Substitutions in an antibody Fv designed against a Sphingobium DUF6961 family protein

The target was a DUF6961 family protein from Sphingobium (residues unprefixed): MEQRQVKWAAASMLLKRHGSDAPLVVATRIGEFASVGNHDGVAMWTAIAACLDKMMRFPSSPAS

The starting Fv (heavy chain H:, light chain L:, each numbered sequentially) was: VH: EVQLVESGGGLVQPGGSLRLSCAASGFTVSDYGMNWVRQAPGKGLEWVGQIEIELAGSTTHYAESVKGRFTISRDDSKNSLYLQMNSLKTEDTAVYYCARLGSSLIVKKAYWGQGTTVTVSS VL: DIVMTQTPLSLSVTPGQPASISCKSSQSLVDLLGDSQLNWVLQKPGQSPQRLIYEASNRSSGVPDRFSGSGSGTDFTLKISRVEAEDVGVYYCMQGYDAYTFGQGTKLEIK

Structure prediction before any mutation:
Amino acid sequence: MEQRQVKWAAASMLLKRHGSDAPLVVATRIGEFASVGNHDGVAMWTAIAACLDKMMRFPSSPAS
Amino acid sequence: EVQLVESGGGLVQPGGSLRLSCAASGFTVSDYGMNWVRQAPGKGLEWVGQIEIELAGSTTHYAESVKGRFTISRDDSKNSLYLQMNSLKTEDTAVYYCARLGSSLIVKKAYWGQGTTVTVSS
Amino acid sequence: DIVMTQTPLSLSVTPGQPASISCKSSQSLVDLLGDSQLNWVLQKPGQSPQRLIYEASNRSSGVPDRFSGSGSGTDFTLKISRVEAEDVGVYYCMQGYDAYTFGQGTKLEIK
């Protein structure tokens, strides 16, 4: 599975699981990775956050 | 404070129909996946179905035991969830709960209503 | 369909003693993020269900620390380190990986 497809799938899963709490869940996870210096985790979850933000701002415009 | 209150239960004959309601407060019902779970007398919990959040298209999913007979819907103006039950069978006799089952790392809990009783009997 | 199998189905425990409940799923519950989507739910006599554990090992708000969950993938365990009278009820594992499915339940009684 391509990295872009994985990040979109993860964002979609989180949105369905957590609803409107999803942005806060993602932000909390980023903070946890940052607190232990896991830069790869921060980068991955930041990309997931970008996908989630796009989904929530443009629900009628699926990711390309 | 999050609350879920089910209503609409009662006695109905086999083959009949009944509509259950779940009034939600403390959150916007269309922002979360919402579920129906039932428990037959003296039996365990059984998931009935769900409706996904509005942003995901409000897609519905059902347990095989109720597929084609039950329909879940949502009315955003009343902040309410519904379960339309058709072609009822005696094995549908149960307490029906509405529930917000998705985990939230921030809140760390699921929410359940108190349930409404459906009895399908001649 | 994901099948959830609990053992034992009934448990009778002296107060103060530990209890352990096993749950097995017919397939892995690990999601795309590496989290096992396994919940433990308690239904006390005459009450609505309440969630004790989410994502296999995380306690829900207000759940005492004598409750702990462990496991990953397909094999999960709920432990109660010291059973109290208020712990009586039926314990269910519930998968949240694909829709939801409950185990058969484990009835916990006090001797």

All structures and effects on binding were computed, not measured.

The first variant combined H:I53→V, at a CDR-H2 residue lying against L15 and G19, with H:V107→W, at a CDR-H3 residue that grazed D21. The prediction read as a probable gain in affinity. H:V53 kept both contacts and H:W107 found no stable partner, so valine seemed sufficient for that patch, although neither substitution could be credited alone. Both were carried into the working design.

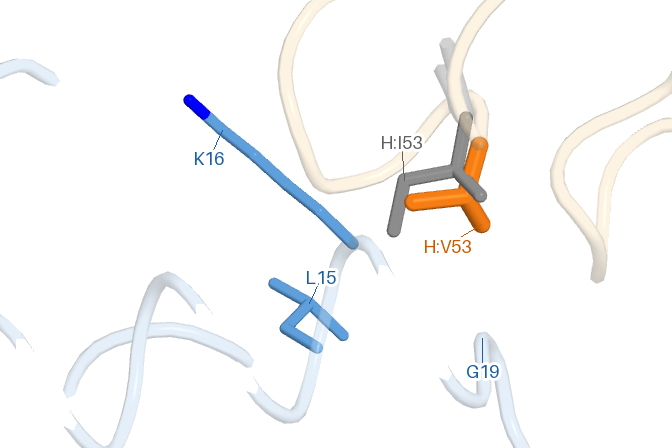
H:I53→V beside L15, K16 and G19, with the old side chain gray, the new one orange and target residues blue. Here and below, any dashes link polar atoms that lie close in one sampled model; the text counts only contacts that most of the models share.

H:E52→W and L:L33→A replaced a glutamate resting on K16 and a CDR-L1 leucine nestled among A10, M13, L14 and W45. Predicted affinity, set against the working design, came out far behind. The complex could not be modelled reliably, but losing both a charge near K16 and nonpolar surface near W45 was a plausible cause.

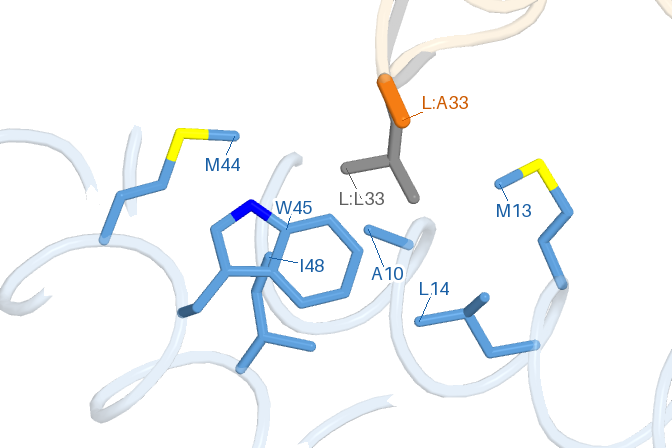
L:L33→A overlaid on the earlier pose, near A10, M13, L14 and W45.

H:D31→K altered a CDR-H1 residue hydrogen-bonded to S20, and L:L33→F enlarged the leucine beside W45. With these included, the binder was expected to underperform the working design by a wide margin. H:K31 kept the backbone bond to S20 but lost the other hydrogen bond. L:F33 reached the same residues as leucine, but the pose shifted, possibly to make room for the ring.

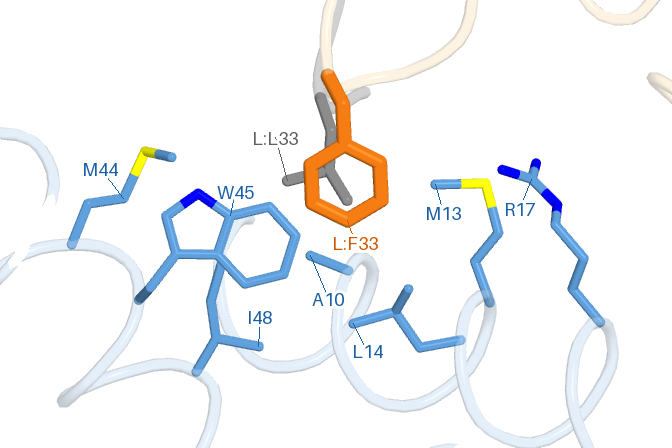
L:L33→F among A10, M13, L14 and W45.

The next variant carried H:D31→H, H:Y32→E and L:E55→W. The original residues formed hydrogen bonds to S20 and D21 and a salt bridge to R29, respectively. This interface was predicted to bind worse. H:H31 retained only the backbone bond, H:E32 switched from D21 to S20, and L:W55 lay against H18, V25 and R29 without the salt bridge. Gains elsewhere, including a hydrogen bond from H:S104 to D21, apparently did not repay the lost polar pairings.

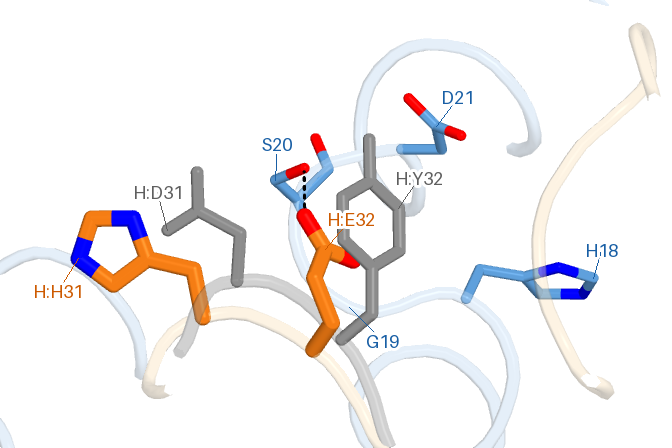
H:Y32→E and H:D31→H beside H18, G19, S20 and D21.

H:G102→L added a side chain where glycine skimmed R17 and H18, while L:D31→L removed an aspartate that touched M13 and formed a salt bridge with R17. The calculation pointed to a large loss in affinity. No dependable pose emerged; crowding at the glycine and loss of the charge pair were both possible explanations.

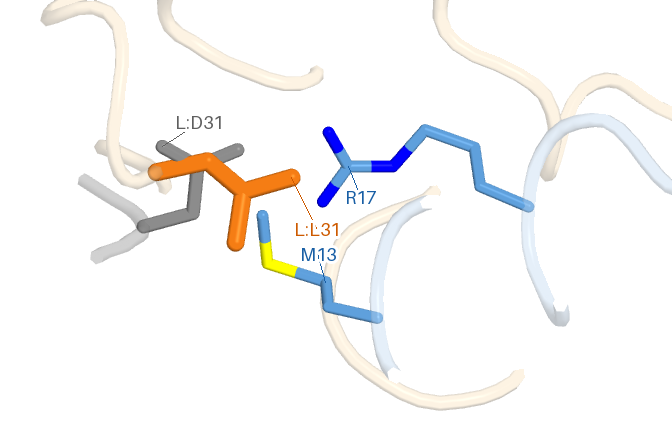
L:D31→L overlaid on the earlier pose, with M13 and R17.

H:G102→D and H:S104→I, both at the fringe of H18, were combined with L:L33→W in the nonpolar patch around M13 and W45. Computed affinity fell far short of the working design's. The binding geometry was uncertain, so contacts could not explain the result, though each replacement was larger than the original and may have been hard to accommodate.

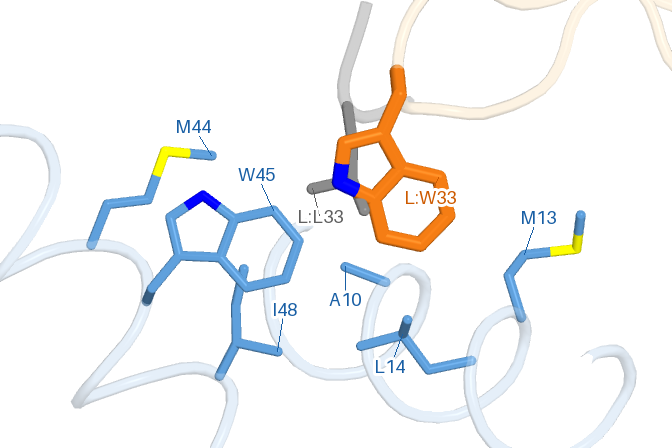
L:L33→W with A10, M13, L14 and W45.

H:L105→V shortened a leucine lying on L24 and V25, and came with H:W107→V and L:S36→N, at residues lacking stable target contacts. With all three present, the binder was predicted to outbind the working design. The restored H:V107 settled against D21, while H:V105 and L:N36 made no persistent contact. A less bulky CDR-H3 may have fitted more easily, but the contributions were not separated. This variant became the working design.

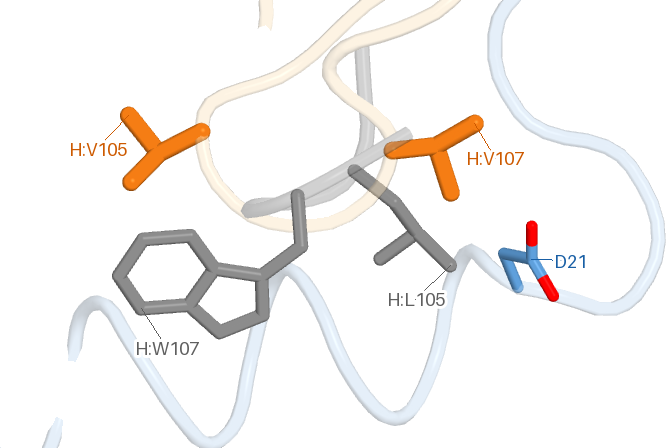
H:L105→V and H:W107→V near D21, with the old binder overlaid on the new pose.

H:S103→G changed a residue whose backbone bonded to H18, and L:L32→F changed one that touched A9. The resulting interface was modelled as binding far worse. Both contacts survived, leaving the loss unexplained, although glycine could have loosened the loop and phenylalanine could have fitted poorly against the helix.

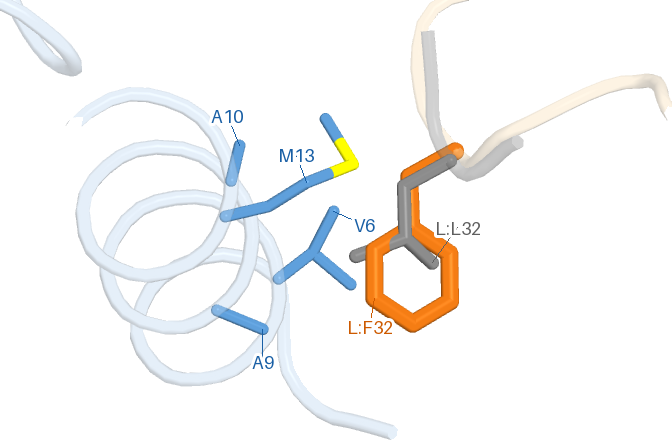
L:L32→F beside V6, A9, A10 and M13.

H:S103→D, H:S104→G and L:D31→E altered, respectively, the residue bonded to H18, one resting on V25 and the salt-bridge partner of R17. The predicted result was a large drop in affinity. H:D103 kept the backbone bond and H:G104 only brushed D21. L:E31 still touched M13 but lost the salt bridge, although L:Q37 gained a hydrogen bond to R17. The bridge therefore seemed to depend on side-chain length as well as charge.

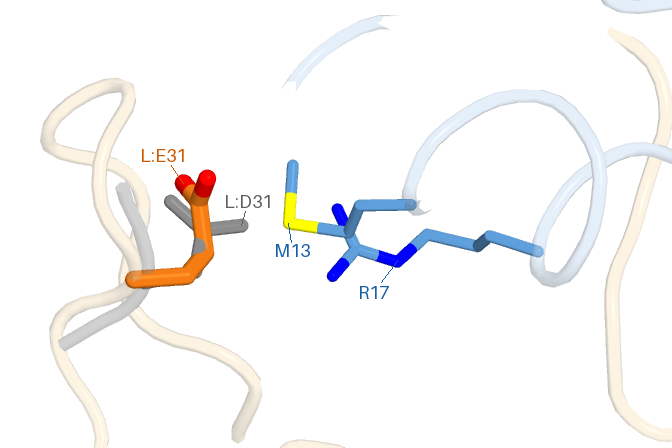
L:D31→E beside M13 and R17.

H:V53→S and H:V107→F replaced valines lying on L15 and G19 and on D21, respectively, and H:A110→S changed a residue with no lasting contact. Against the working design, predicted affinity came out behind. H:S53 scarcely reached its former partners, neither H:F107 nor H:S110 engaged the target, and the bond from H:S103 to H18 disappeared. A small polar residue probably covered L15 less well than valine.

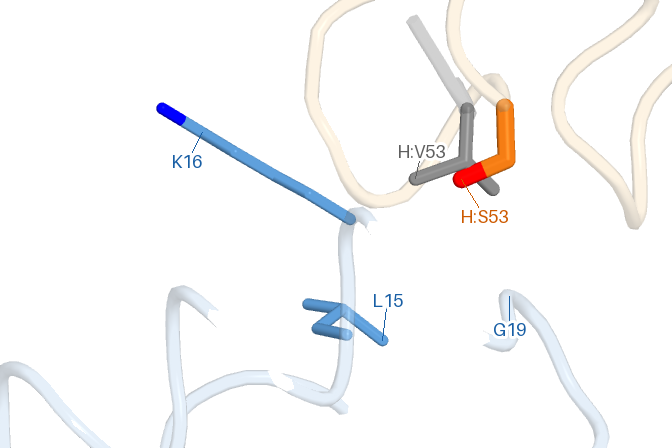
H:V53→S beside L15, K16 and G19.

H:E52→Y removed the acid beside K16, while L:D31→V and L:Q37→Y replaced residues that engaged R17. A binder carrying these was expected to fall far below the working design. It could not be placed on the target with confidence. Leaving two neighbouring basic residues without their acidic partners was a likely contributor.

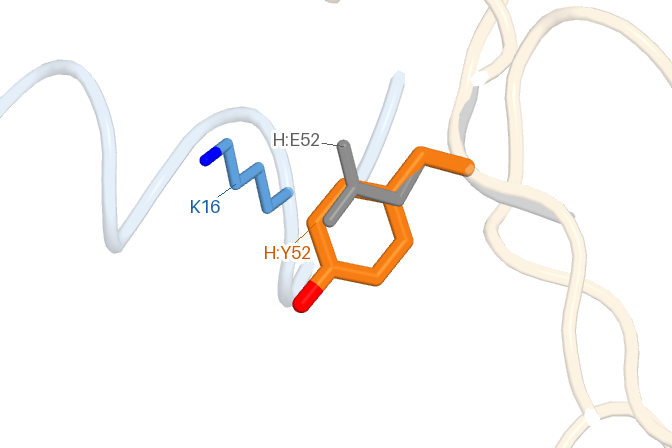
H:E52→Y overlaid on the earlier pose, next to K16.

H:Y32→F, H:S103→P and L:L32→R changed residues that contacted D21, H18 and A9, respectively. For this variant, the interface was predicted to bind much worse. No trustworthy structure was obtained. On chemical grounds, any of the three could have contributed: phenylalanine lacks a hydroxyl for D21, proline restricts the backbone, and arginine brings charge to a nonpolar surface.

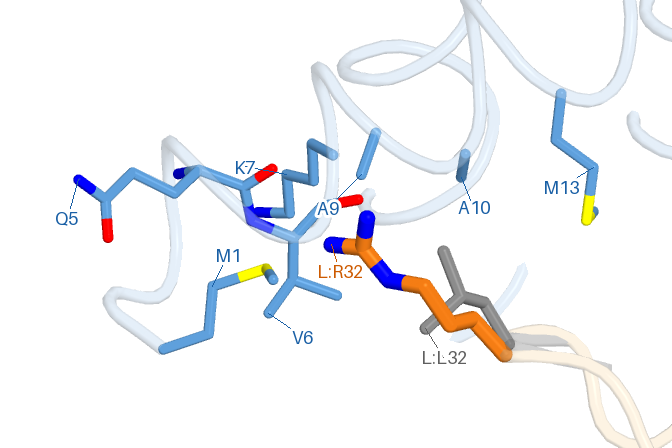
L:L32→R overlaid on the earlier pose, near V6, A9, A10 and M13.

H:A56→E, at an alanine lying against K16, was combined with L:D31→I and L:Q37→E, both at contacts with R17. The calculation indicated a large loss in affinity and gave no reliable pose. The added acids apparently did not offset removal of L:D31. Every variant replacing that aspartate fared far worse, although none replaced it alone.

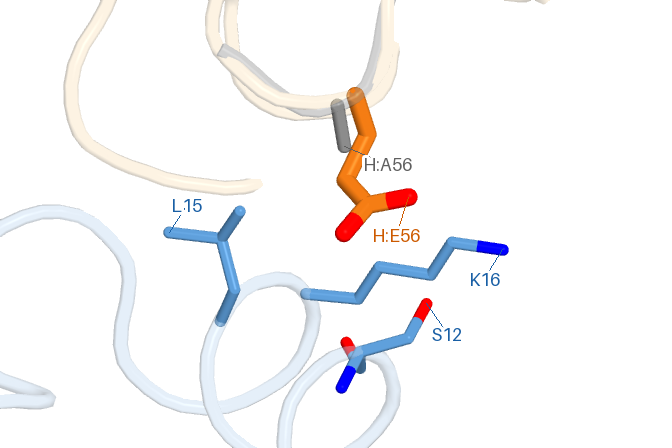
H:A56→E overlaid on the earlier pose, near S12, L15 and K16.

H:S104→D was tested alone, at the serine resting on V25. Its computed affinity came out about even with the working design, and it was not retained. H:D104 held no stable contact, suggesting that the serine's contact contributed little.

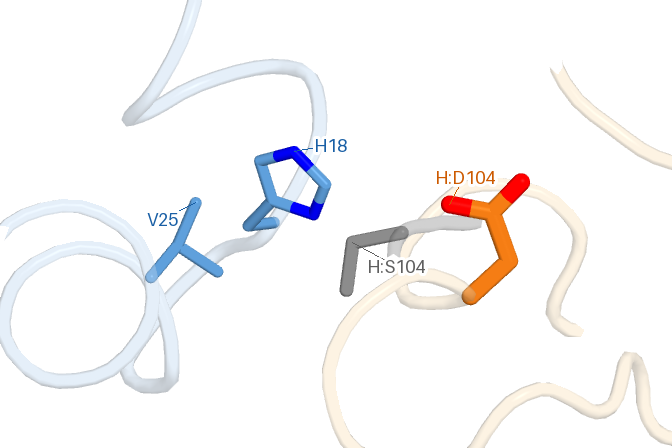
H:S104→D near H18 and V25.

H:D31→T changed the partner of S20, and H:I106→F changed an isoleucine spanning L24, V25 and T28. With this pair included, the binder was predicted to underperform the working design. H:T31 preserved the hydrogen bonds but not the packing against S20, H:F106 no longer reached V25, and H:V53 lost contact with G19. Looser packing was the likely cost.

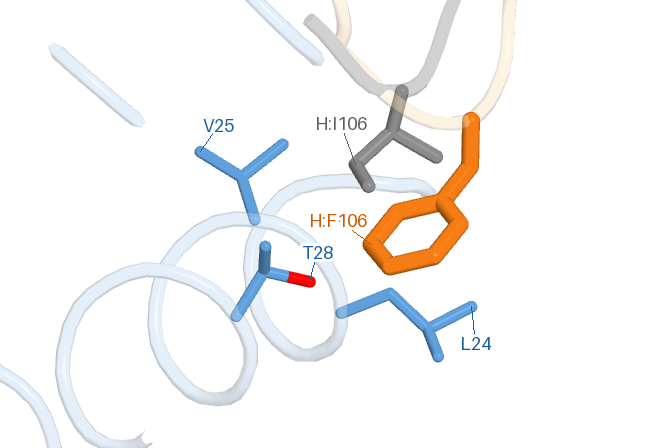
H:I106→F against L24, V25 and T28.

L:L33→V alone shortened the leucine that contacted A10, M13, L14 and W45. This interface was predicted to bind better, and the substitution joined the working design. L:V33 touched only M13 and W45, so added contacts did not explain the gain. A compact branched side chain may have fitted with less strain while still covering nonpolar surface.

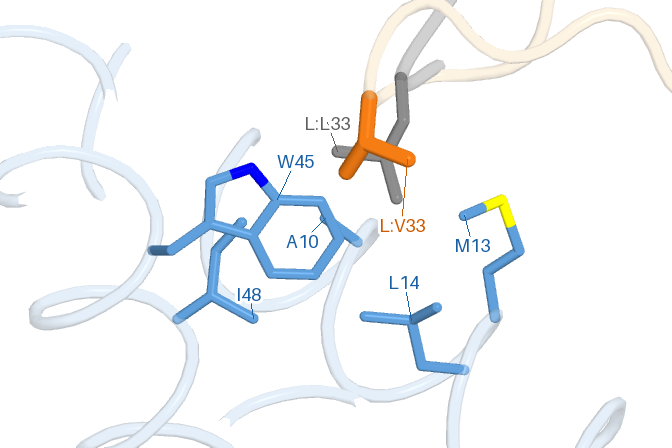
L:L33→V among A10, M13, L14, W45 and I48.

H:V105→K, L:V33→I and L:Q37→E altered residues then lying against T28, against M13 and W45, and against R17, respectively. The prediction read as a probable loss in affinity. H:K105 formed a salt bridge with E32, L:E37 formed one with R17, and L:I33 kept valine's contacts. However, H:S103 lost its bond to H18 and L:L32 left A10. The new charge pairs may not have repaid those losses and the cost of shedding water.

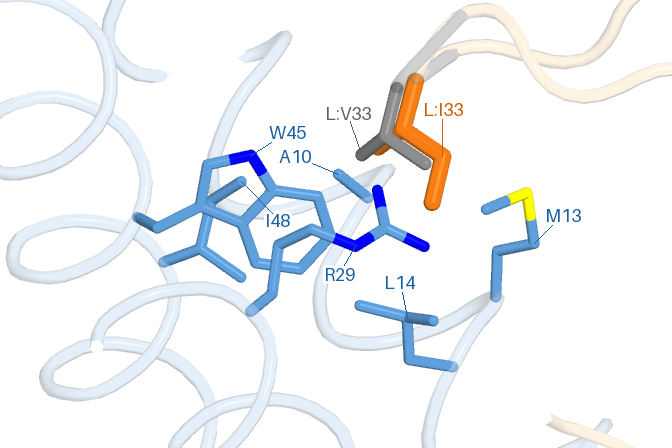
L:V33→I among A10, M13, L14 and W45.

H:Y32→Q replaced the tyrosine that lay against D21 and hydrogen-bonded to it. Predicted affinity came out roughly level with the working design, which was left unchanged. H:Q32 only skimmed H18 through D21, and H:D31 lost a hydrogen bond to S20 and H:I106 its contact with V25. A new salt bridge from H:R100 to D21 may have compensated.

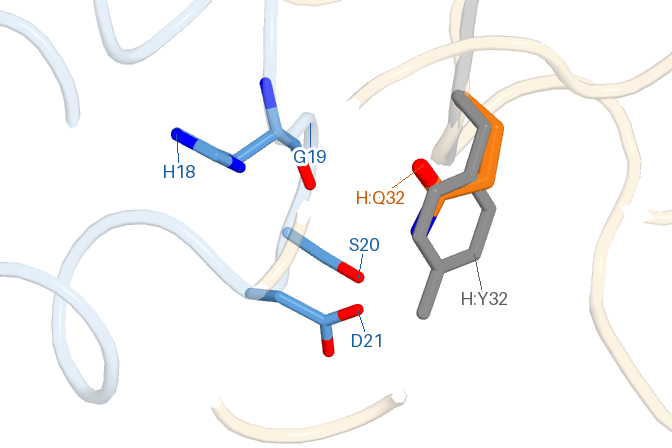
H:Y32→Q beside H18, G19, S20 and D21.

The best design overall carried H:I53→V, H:L105→V, L:L33→V and L:S36→N. It had a confidently modelled interface and was predicted to bind far better than the starting Fv. Its sequence was: VH: EVQLVESGGGLVQPGGSLRLSCAASGFTVSDYGMNWVRQAPGKGLEWVGQIEVELAGSTTHYAESVKGRFTISRDDSKNSLYLQMNSLKTEDTAVYYCARLGSSVIVKKAYWGQGTTVTVSS VL: DIVMTQTPLSLSVTPGQPASISCKSSQSLVDLVGDNQLNWVLQKPGQSPQRLIYEASNRSSGVPDRFSGSGSGTDFTLKISRVEAEDVGVYYCMQGYDAYTFGQGTKLEIK

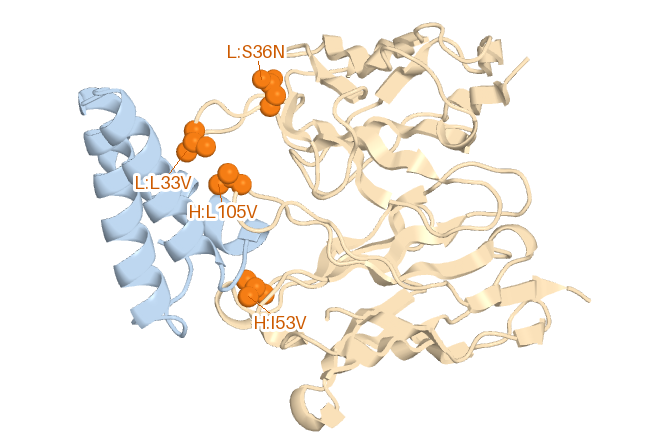
The final complex, with the target pale blue, the binder pale orange and side chains differing from the start as orange spheres.

Overall, the predictions favored acidic partners for the target's basic residues: L:D31 for R17, with L:Q37 alongside, H:E52 for K16, and L:D35 and L:E55 for R29. Even glutamate did not preserve the salt bridge made by L:D31. Nonpolar surfaces favored aliphatic side chains of modest size, with L:V33 on M13 and W45, L:L32 on A9, A10 and M13, H:V53 and H:L55 around L15, H:V105 on T28, and H:I106 on L24 and V25. Hydrogen bonds from H:D31 to S20 and from the H:S103 backbone to H18 accompanied the best designs, whereas H:Y32 tolerated glutamine and H:S104 tolerated aspartate.

The predictions disfavored aromatic replacements for L:L32, L:V33 or H:I106, larger residues in place of H:G102, and removal of the acids facing K16, R17 and R29, while extra salt bridges did not guarantee a gain. These cautions came from variants with several substitutions, so they were less firmly assigned than the preference for valine over leucine at L:33.